# Nanobody substitutions at the phenylalanine loop of ClpS

The most distinctive residue of this site is a phenylalanine that sits in a loop directly after two aspartates, an aromatic ring beside a patch of negative charge. It belongs to the target, the bacterial ATP-dependent Clp protease adapter protein ClpS.

Target sequence: MPDLPDRADDAEVLSETASKLEKPKLYKVLLHNDDFTTMDFVVFILSHVFSRPEAESIAIMLQVHNEGVGVAGIYPYEIATMKADKATNLAKAREFPLLCTIEEE

Starting nanobody: QVQLVESGGGLVQAGDSLRLACAASGITSSIKAYGWFRQAPGKEREYIARITIKDGTTYYADSVKGRYTISRDNAKNTAYLQMNSLKPEDTANYYCAAAIDRKHSRPRPTEIYWGQGTQVTVSS

Co-folded model of the target and the binder:
Amino acid sequence: MPDLPDRADDAEVLSETASKLEKPKLYKVLLHNDDFTTMDFVVFILSHVFSRPEAESIAIMLQVHNEGVGVAGIYPYEIATMKADKATNLAKAREFPLLCTIEEE
Amino acid sequence: QVQLVESGGGLVQAGDSLRLACAASGITSSIKAYGWFRQAPGKEREYIARITIKDGTTYYADSVKGRYTISRDNAKNTAYLQMNSLKPEDTANYYCAAAIDRKHSRPRPTEIYWGQGTQVTVSS
């Protein structure tokens, strides 16, 4: 099965071909540790909202827990906003205070 | 297992300060963090501050950053929330929470205990 390239790979290709044109901007979606959102929920969000494989979801969850912040994914602005909003709404539904922020790559 | 009792709420004027306390009792040795949340009528609960027990690392929501200070006294099993420059928008029921990690679980589940809340009302 051919996998679609990572959006980071897409940005690299576009950067090479568009050296004289404006590059598309990509945004990181960051998850922040709060000590009141369960580890199981963070893994759930990473796999179901950010489409991470289970092993990556656990690794990113541990990064959030141990380092205070982790990158859930990298996307164009509209998609990054939509995914951050979805994660936030799922957290609110379970009364978790999970903070999702977006920053330019 | 852990019980939390908030105190220090009340009615104050805009611009005033108020200090909330959250006293923990029971099996408190497993508490890894205290948090403060607030909920205004008809609004979702807001996470506003947290302090870790081990190293005192803090978090503040943007809505309160610079005006609120969380602290703790580990000998008394008590967390505090100093609230300065209060605004009518800060009117809410304020809840203390304690996060407990059980060391023997894999992954370690977080248990969260809540107090009953203390009302803060800020009049203009």
């Amino acid at each position: 099965m051919p996998d679609l390239p990572d959006r980071a790979d897409d940005a690299e290709v576009l950067s090479e071909t568009a050296s004289k044109l404006e590059k598309p901007k990509l945004y990181k979606v960051l998850l922040h540790n709060d000590d009141f959102t369960t580890m199981d929920f963070v893994v759930f969000i990473l796999s179901h909202v950010f489409s991470r494989p289970e092993a990556e979801s656990i690794a990113i969850m541990l990064q959030v827990h141990n380092e205070g912040v982790g990158v859930a994914g990298i996307y164009p602005y509209e998609i990054a906003t939509m995914k951050a909003d979805k994660a936030t709404n799922l957290a609110k539904a379970r009364e978790f205070p999970l903070l999702c922020t977006i920053e330019e790559e | 297992q852990v019980q939390l009792v908030e105190s220090g709420g009340g009615l104050v004027q805009a611009g005033d300060s108020l200090r909330l306390a959250c006293a923990a009792s029971g099996i408190t040795s497993s508490i890894k963090a205290y948090g403060w949340f607030r909920q205004a009528p008809g609004k979702e609960r807001e996470y506003i501050a947290r302090i870790t027990i081990k190293d005192g690392t803090t978090y503040y929501a943007d809505s309160v950053k610079g005006r609120y200070t969380i602290s703790r006294d580990n000998a008394k099993n008590t967390a505090y929330l100093q609230m300065n420059s209060l605004k009518p928008e800060d009117t809410a029921n304020y809840y203390c929470a304690a996060a407990i990690d059980r060391k023997h679980s894999r992954p370690r589940p977080t248990e969260i205990y809540w107090g009953q809340g203390t009302q803060v009302t800020v009049s203009s």

Every structure and every effect on binding here comes from a prediction, so treat them as presumably sensible estimates that have not been measured. Numbering runs sequentially along each chain and follows no antibody scheme. Each candidate is made from, and compared with, the best design up to that point, called the working design.

## CDR1 and CDR3 of the starting nanobody

The first candidate combines G35W in CDR1 with A97I at the base of CDR3, and is expected to reduce affinity. Both substitutions add hydrophobic bulk where the side chain was tiny or absent. Neither the starting nanobody nor this candidate can be placed reliably on ClpS, so no contacts explain the difference.

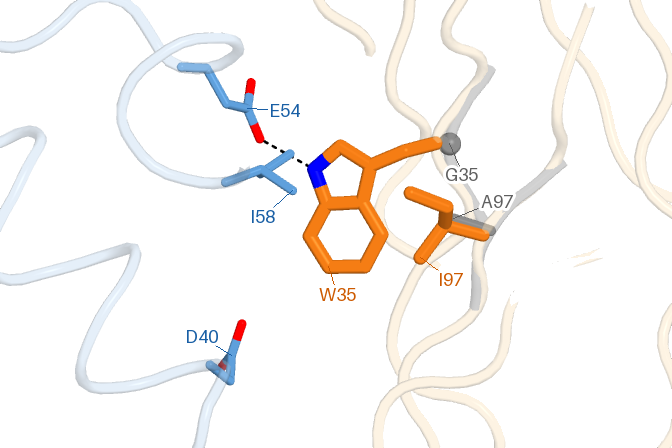
G35W and A97I with target Asp40, Glu54 and Ile58, the old binder laid onto the new pose, showing old side chains in gray, new ones in orange and target residues in blue. Dashes in these pictures mark polar contacts in a single prediction; the text counts only contacts that most of the models share.

A99E and D101N, both in CDR3, are also expected to reduce affinity. Together they move a negative charge two positions along the loop. Again there is no trustworthy pose to interpret, and the starting sequence remains the working design.

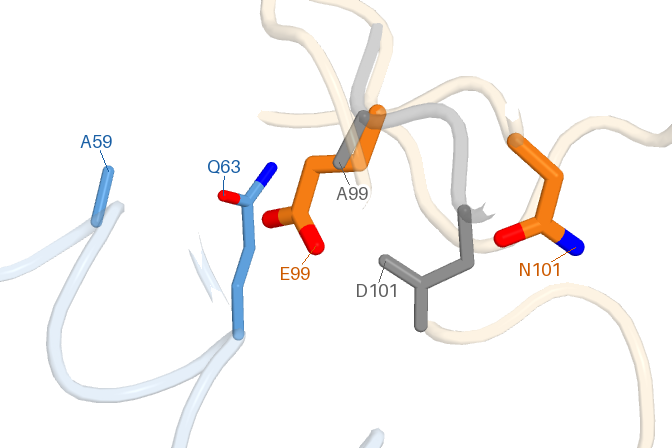
A99E and D101N with target Ala59 and Gln63, the old binder laid onto the new pose.

## CDR3 and the target's helices

With Y34F in CDR1 and P107Y and T110S in CDR3, the expectation is enhanced affinity. A credible pose now appears, in which binder Tyr107 lies against Asp40, Val43, Ile58 and Met61 on the target's helices. Tyrosine suits such a surface, with a ring to cover the nonpolar side chains and a hydroxyl compatible with the acidic edge. Binder Phe34 only grazes target Phe36, as binder Ser110 does target Thr38. Tyr107 is therefore the most plausible contributor, although its effect is not isolated. All three substitutions enter the working design.

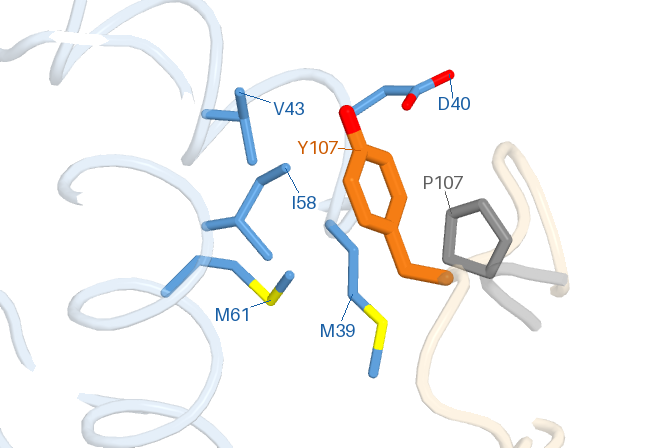
P107Y with target Met39, Asp40, Val43, Ile58 and Met61.

Next come R108K and E111Y in CDR3, a pair expected to reduce affinity. Neither Arg108 nor Glu111 of the binder has a consistent partner on ClpS, yet the candidate loses its well-defined pose. These residues might help shape the loop, but the contacts give no explanation. Both stay as they were.

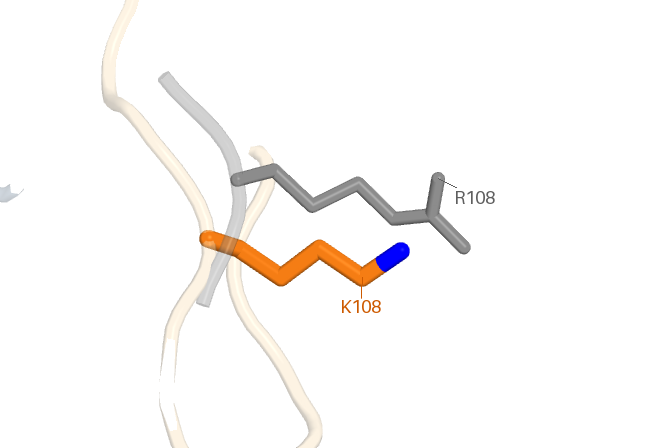
R108K, with no target residue close enough to be drawn.

The CDR3 substitutions I100V and D101I should leave predicted affinity about the same. Binder position 100 makes no lasting contact with either side chain. At 101, the aspartate's hydrogen bond to target His65 gives way to an isoleucine that brushes target Met39 and His65, while binder Arg106 gains a salt bridge to target Glu54. The loss and gains may simply cancel, and the working design is unchanged.

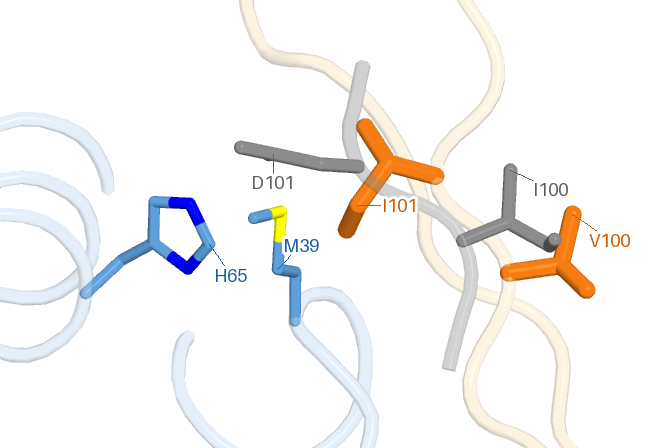
D101I and I100V with target Met39 and His65.

Pairing R50G in CDR2 with Y107H in CDR3 is expected to reduce affinity sharply. In the working design, binder Arg50 forms a salt bridge with target Asp35 and rests against target Phe36, while binder Tyr107 covers the helical patch. Glycine removes both the charge and the packing surface of the arginine, and histidine offers a smaller, more polar ring than tyrosine. No reliable pose survives, plausibly because two separate parts of the interface are disturbed at once. The candidate is dropped.

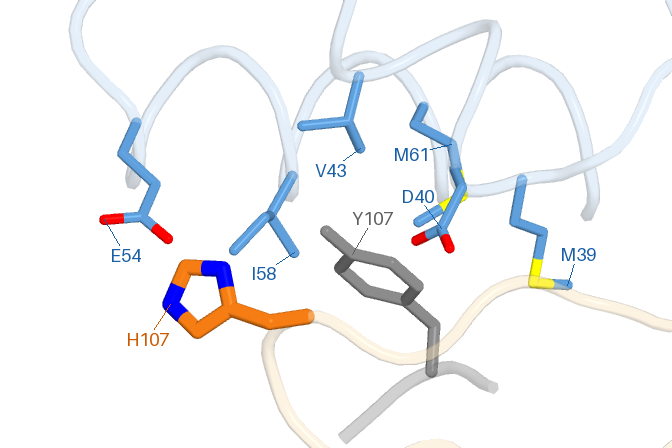
Y107H laid onto the earlier design's pose, with target Met39, Asp40, Val43, Glu54, Ile58 and Met61.

D101F and P109G, both in CDR3, are expected to enhance affinity. Binder position 101 loses its hydrogen bond to target His65, and the new phenylalanine finds no steady partner. Binder Pro109 had rested on target Asp40, whereas the glycine just skims target Met39. The salt bridge from binder Arg106 to target Glu54 appears again, but it also accompanies the neutral I100V and D101I pair, so it is a weak explanation on its own. Replacing a rigid proline with glycine may let the loop settle more comfortably. Both substitutions are carried forward.

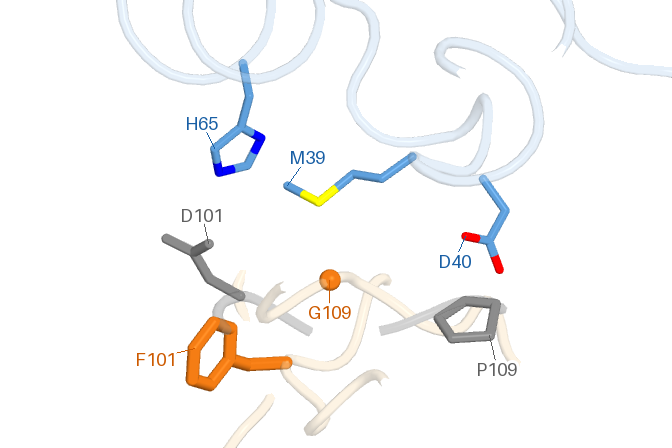
D101F and P109G with target Met39, Asp40 and His65.

## Around the target's Phe36 loop

For I53V in CDR2 with E111Y in CDR3, reduced affinity is expected. Neither binder position holds a contact with ClpS before or after, so the interface does not account for the result. E111Y has now appeared in two unfavorable candidates, which casts suspicion on it, though it has a different companion each time. Neither substitution is kept.

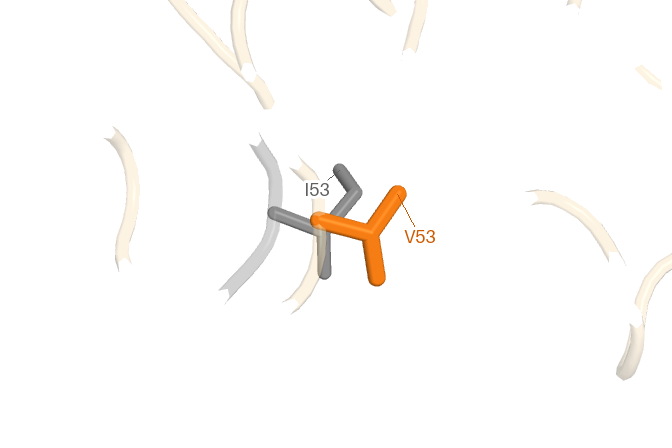
I53V, with no target residue within drawing range.

A97L and R108I in CDR3 bring a large expected reduction in affinity. Binder Ala97 sits against target Phe36, and binder Arg108 lightly touches target Met39. After the substitutions, the nanobody has no dependable placement. Leucine is generally a good neighbor for an aromatic ring, but where a methyl group already reaches that ring, a longer side chain may crowd it. The loss of the arginine could also matter, and the working design keeps both original residues.

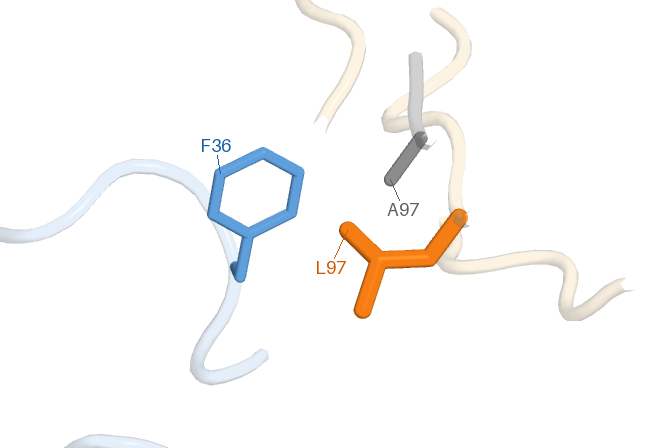
A97L with target Phe36.

The candidate carrying A33G in CDR1 and G109R in CDR3 is likewise expected to reduce affinity greatly. Binder Ala33 nestles against target Asp35 and Phe36, and glycine takes away its methyl group while loosening the backbone. At binder position 109, a long, charged side chain replaces a glycine that lay close to target Met39. Either change could explain why the pose becomes uncertain, and neither is retained.

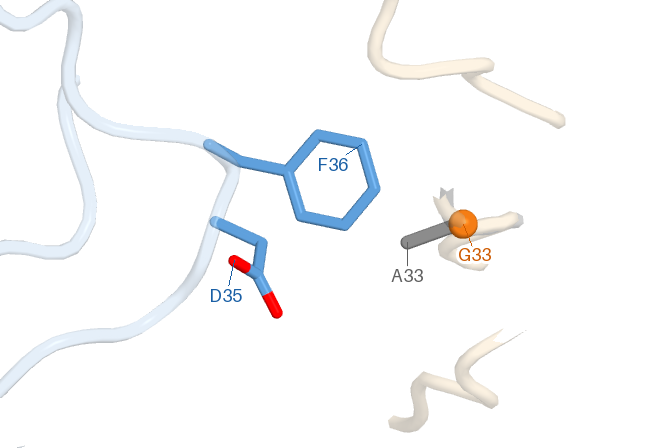
A33G laid onto the earlier design's pose, with target Asp35 and Phe36.

Introducing G35D in CDR1 and I112P in CDR3 is expected to reduce affinity steeply. Binder Gly35 is just within reach of target Phe36, and binder Ile112 packs against the same ring. Aspartate would bring a charge next to that nonpolar surface, on a target loop that is already acidic. Proline would remove the branched side chain and constrain the backbone. The candidate has no convincing pose in which to check these inferences, and it is set aside.

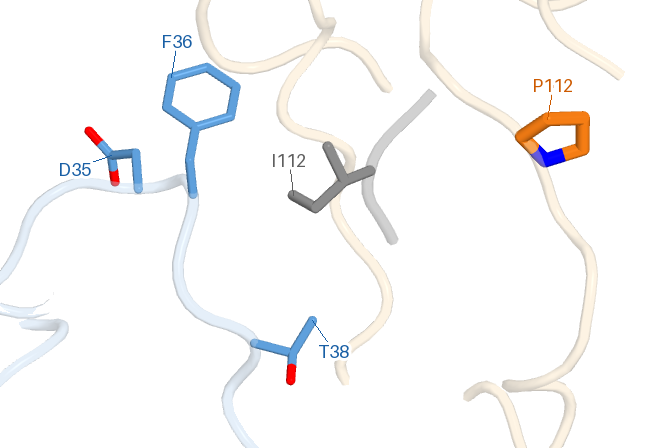
I112P laid onto the earlier design's pose, with target Asp35, Phe36 and Thr38.

When A98W and A99K are made together in CDR3, expected affinity falls a long way. Of the two binder alanines, Ala99 lies against target Phe36 and Ala98 makes only marginal contact with it. Tryptophan and lysine both demand far more room, and lysine adds a charge. The complex can no longer be modelled with confidence, which fits the idea that small residues leave the space the target ring needs. The alanines stay.

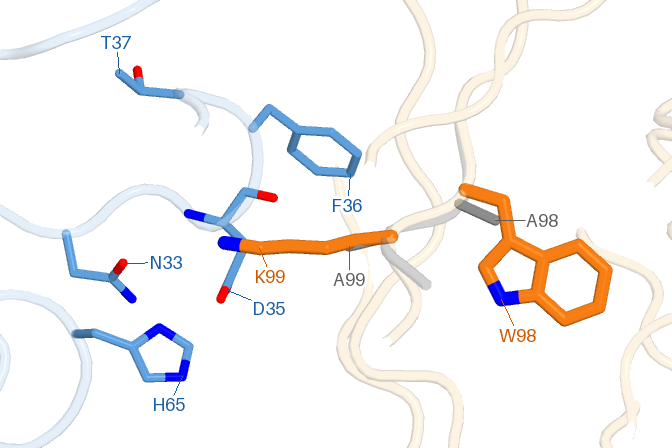
A99K and A98W with target Asn33, Asp35, Phe36, Thr37 and His65.

## The CDRs across both target surfaces

S30R in CDR1, T52S in CDR2 and F101I in CDR3 are together expected to reduce affinity substantially. Binder Thr52 loses a faint contact with target Asp35, while binder positions 30 and 101 have no stable target contact in either version. That is too little to explain so large an effect. Isoleucine at 101 was also part of an earlier neutral candidate, though there it replaced aspartate. The working design stands.

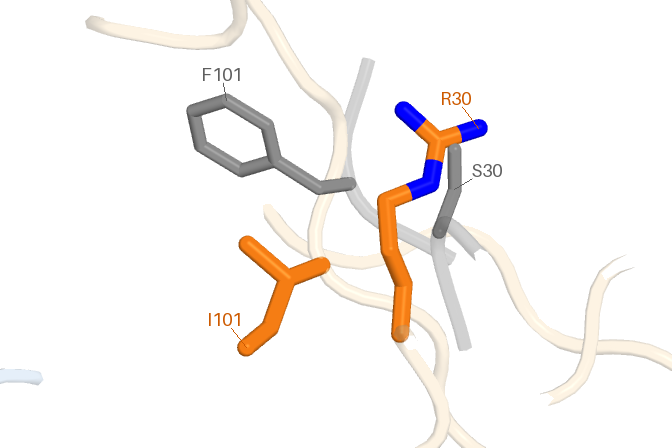
F101I and S30R, with no target residue near enough to show.

The CDR3 trio R106W, Y107L and I112E is expected to cause a severe reduction in affinity. Each replaces a binder residue that meets the target: Arg106 pairs with Glu54, Ile112 leans on Phe36, and Tyr107 covers Met39, Val43, Ile58 and Met61 while hydrogen bonding to Asp40. Leucine remains hydrophobic but lacks the flat ring and hydroxyl, and glutamate is a poor match for the target's phenylalanine. With the pose now unresolved, the damage cannot be divided among the three, and all are discarded.

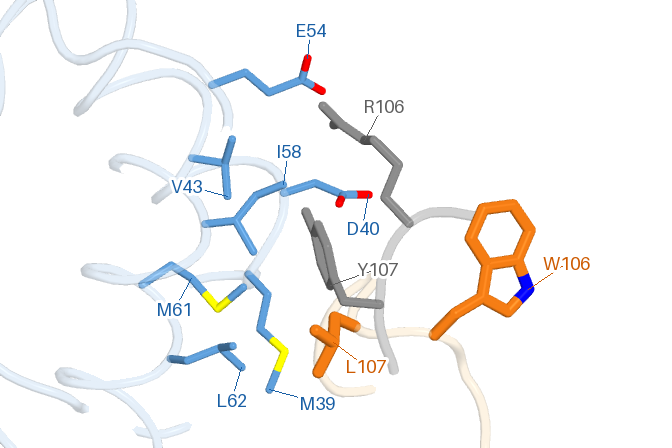
Y107L and R106W with target Met39, Asp40, Val43, Glu54, Ile58, Met61 and Leu62.

In CDR1, A33D with G35I is expected to reduce affinity by a wide margin. Binder Ala33 touches target Asp35 and Phe36, so an aspartate there would probably face a like charge. Isoleucine at binder position 35 would add bulk close to the target ring. No clear pose emerges, and the pair is rejected. Every replacement tried at these two positions belongs to an unfavorable candidate, which suggests a close fit, although none is tested alone.

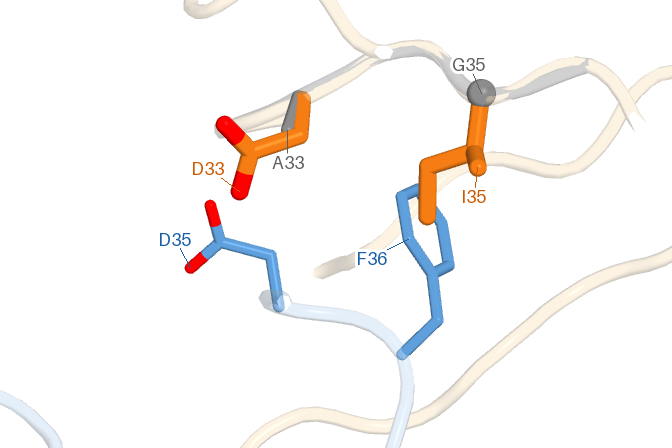
A33D and G35I laid onto the earlier design's pose, with target Asp35 and Phe36.

Making H104D and R106G in CDR3 is expected to enhance affinity. Binder His104 gives up a hydrogen bond to target Asp40, binder Arg106 gives up its salt bridge to target Glu54, and neither replacement keeps a regular contact. Binder Tyr107 also loses its hydrogen bond to target Asp40. In exchange, binder Phe101 and Ser110 now pack against target Met39, and binder Ile112 against target Thr38.

One reading is that glycine lets the loop rearrange, and that closer packing outweighs polar bonds that must compete with water. The aspartate could contribute too, and both substitutions join the working design. Notice that the new contacts belong to residues that were not substituted in this candidate.

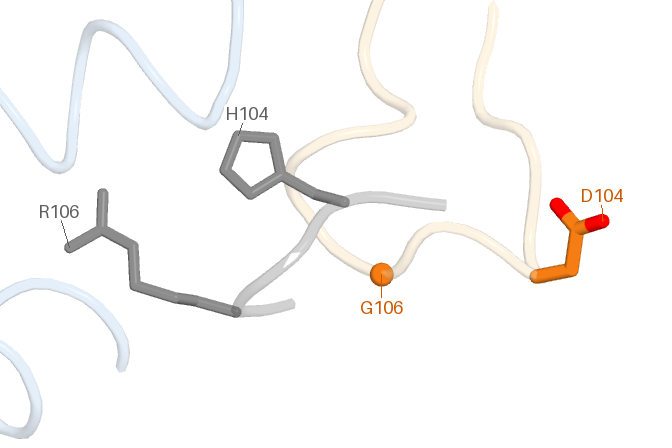
R106G and H104D, the old binder laid onto the new pose, with no target residue close enough to be drawn.

F34L in CDR1 plus F101A in CDR3 is expected to reduce affinity. Binder position 34 keeps its glancing contact with target Phe36, but alanine at 101 no longer reaches target Met39. A new contact between binder framework residue Glu44 and target Lys92 apparently fails to compensate. Lost packing on the methionine is the likeliest cause, though an effect of Leu34 within the nanobody cannot be excluded. Neither substitution is adopted.

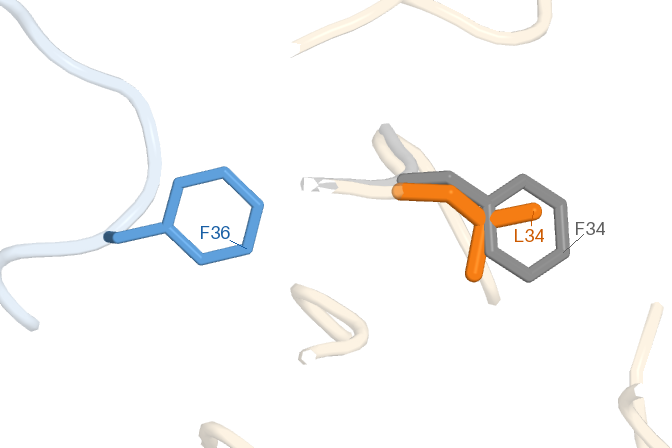
F34L with target Phe36.

## The whole interface

The best design overall carries Y34F, D101F, H104D, R106G, P107Y, P109G and T110S. Together these are expected to enhance affinity greatly over the start, and the modelled interface is moderately confident.

Final nanobody: QVQLVESGGGLVQAGDSLRLACAASGITSSIKAFGWFRQAPGKEREYIARITIKDGTTYYADSVKGRYTISRDNAKNTAYLQMNSLKPEDTANYYCAAAIFRKDSGYRGSEIYWGQGTQVTVSS

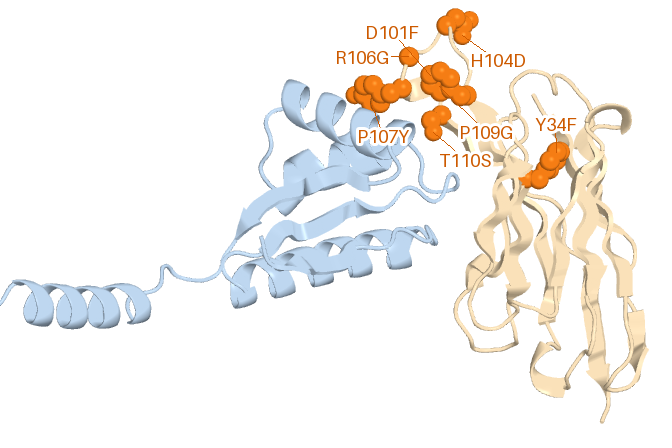
The whole final complex, with ClpS in pale blue, the nanobody in pale orange and the side chains that differ from the start as orange spheres.

The predictions favor a snug, largely nonpolar enclosure for target Phe36. The binder builds it from small Ala97 and Ala99, branched Ile112 and the framework aromatics Phe37 and Tyr47, both of which also meet target Pro97. Polar contacts ring the site: binder Arg50, Arg45 and Arg108 form salt bridges with target Asp35, Glu95 and Glu54, respectively. Binder Tyr47 hydrogen bonds to the backbone of target Asp34, and binder Lys32 to target His65. The roles of Lys32 and the framework residues rest on the model alone, since no candidate alters them.

On the helices, the predictions favor tyrosine at binder position 107, spanning target Met39, Asp40, Val43, Ile58 and Met61. Target Met39 is further covered by a large hydrophobic residue at binder position 101, here phenylalanine, and by binder Ser110, which also hydrogen bonds to its backbone. Glycines at binder positions 106 and 109 accompany this packing.

Because the substitutions come in groups, what to avoid is an inference. The predictions disfavor bulk or charge at binder positions 33, 35 and 97 to 99, trimming Ala33 to glycine, and giving up Arg50, Tyr107, Arg108 or Ile112. They do allow a CDR3 hydrogen bond or salt bridge to be traded for closer packing around target Thr38 and Met39.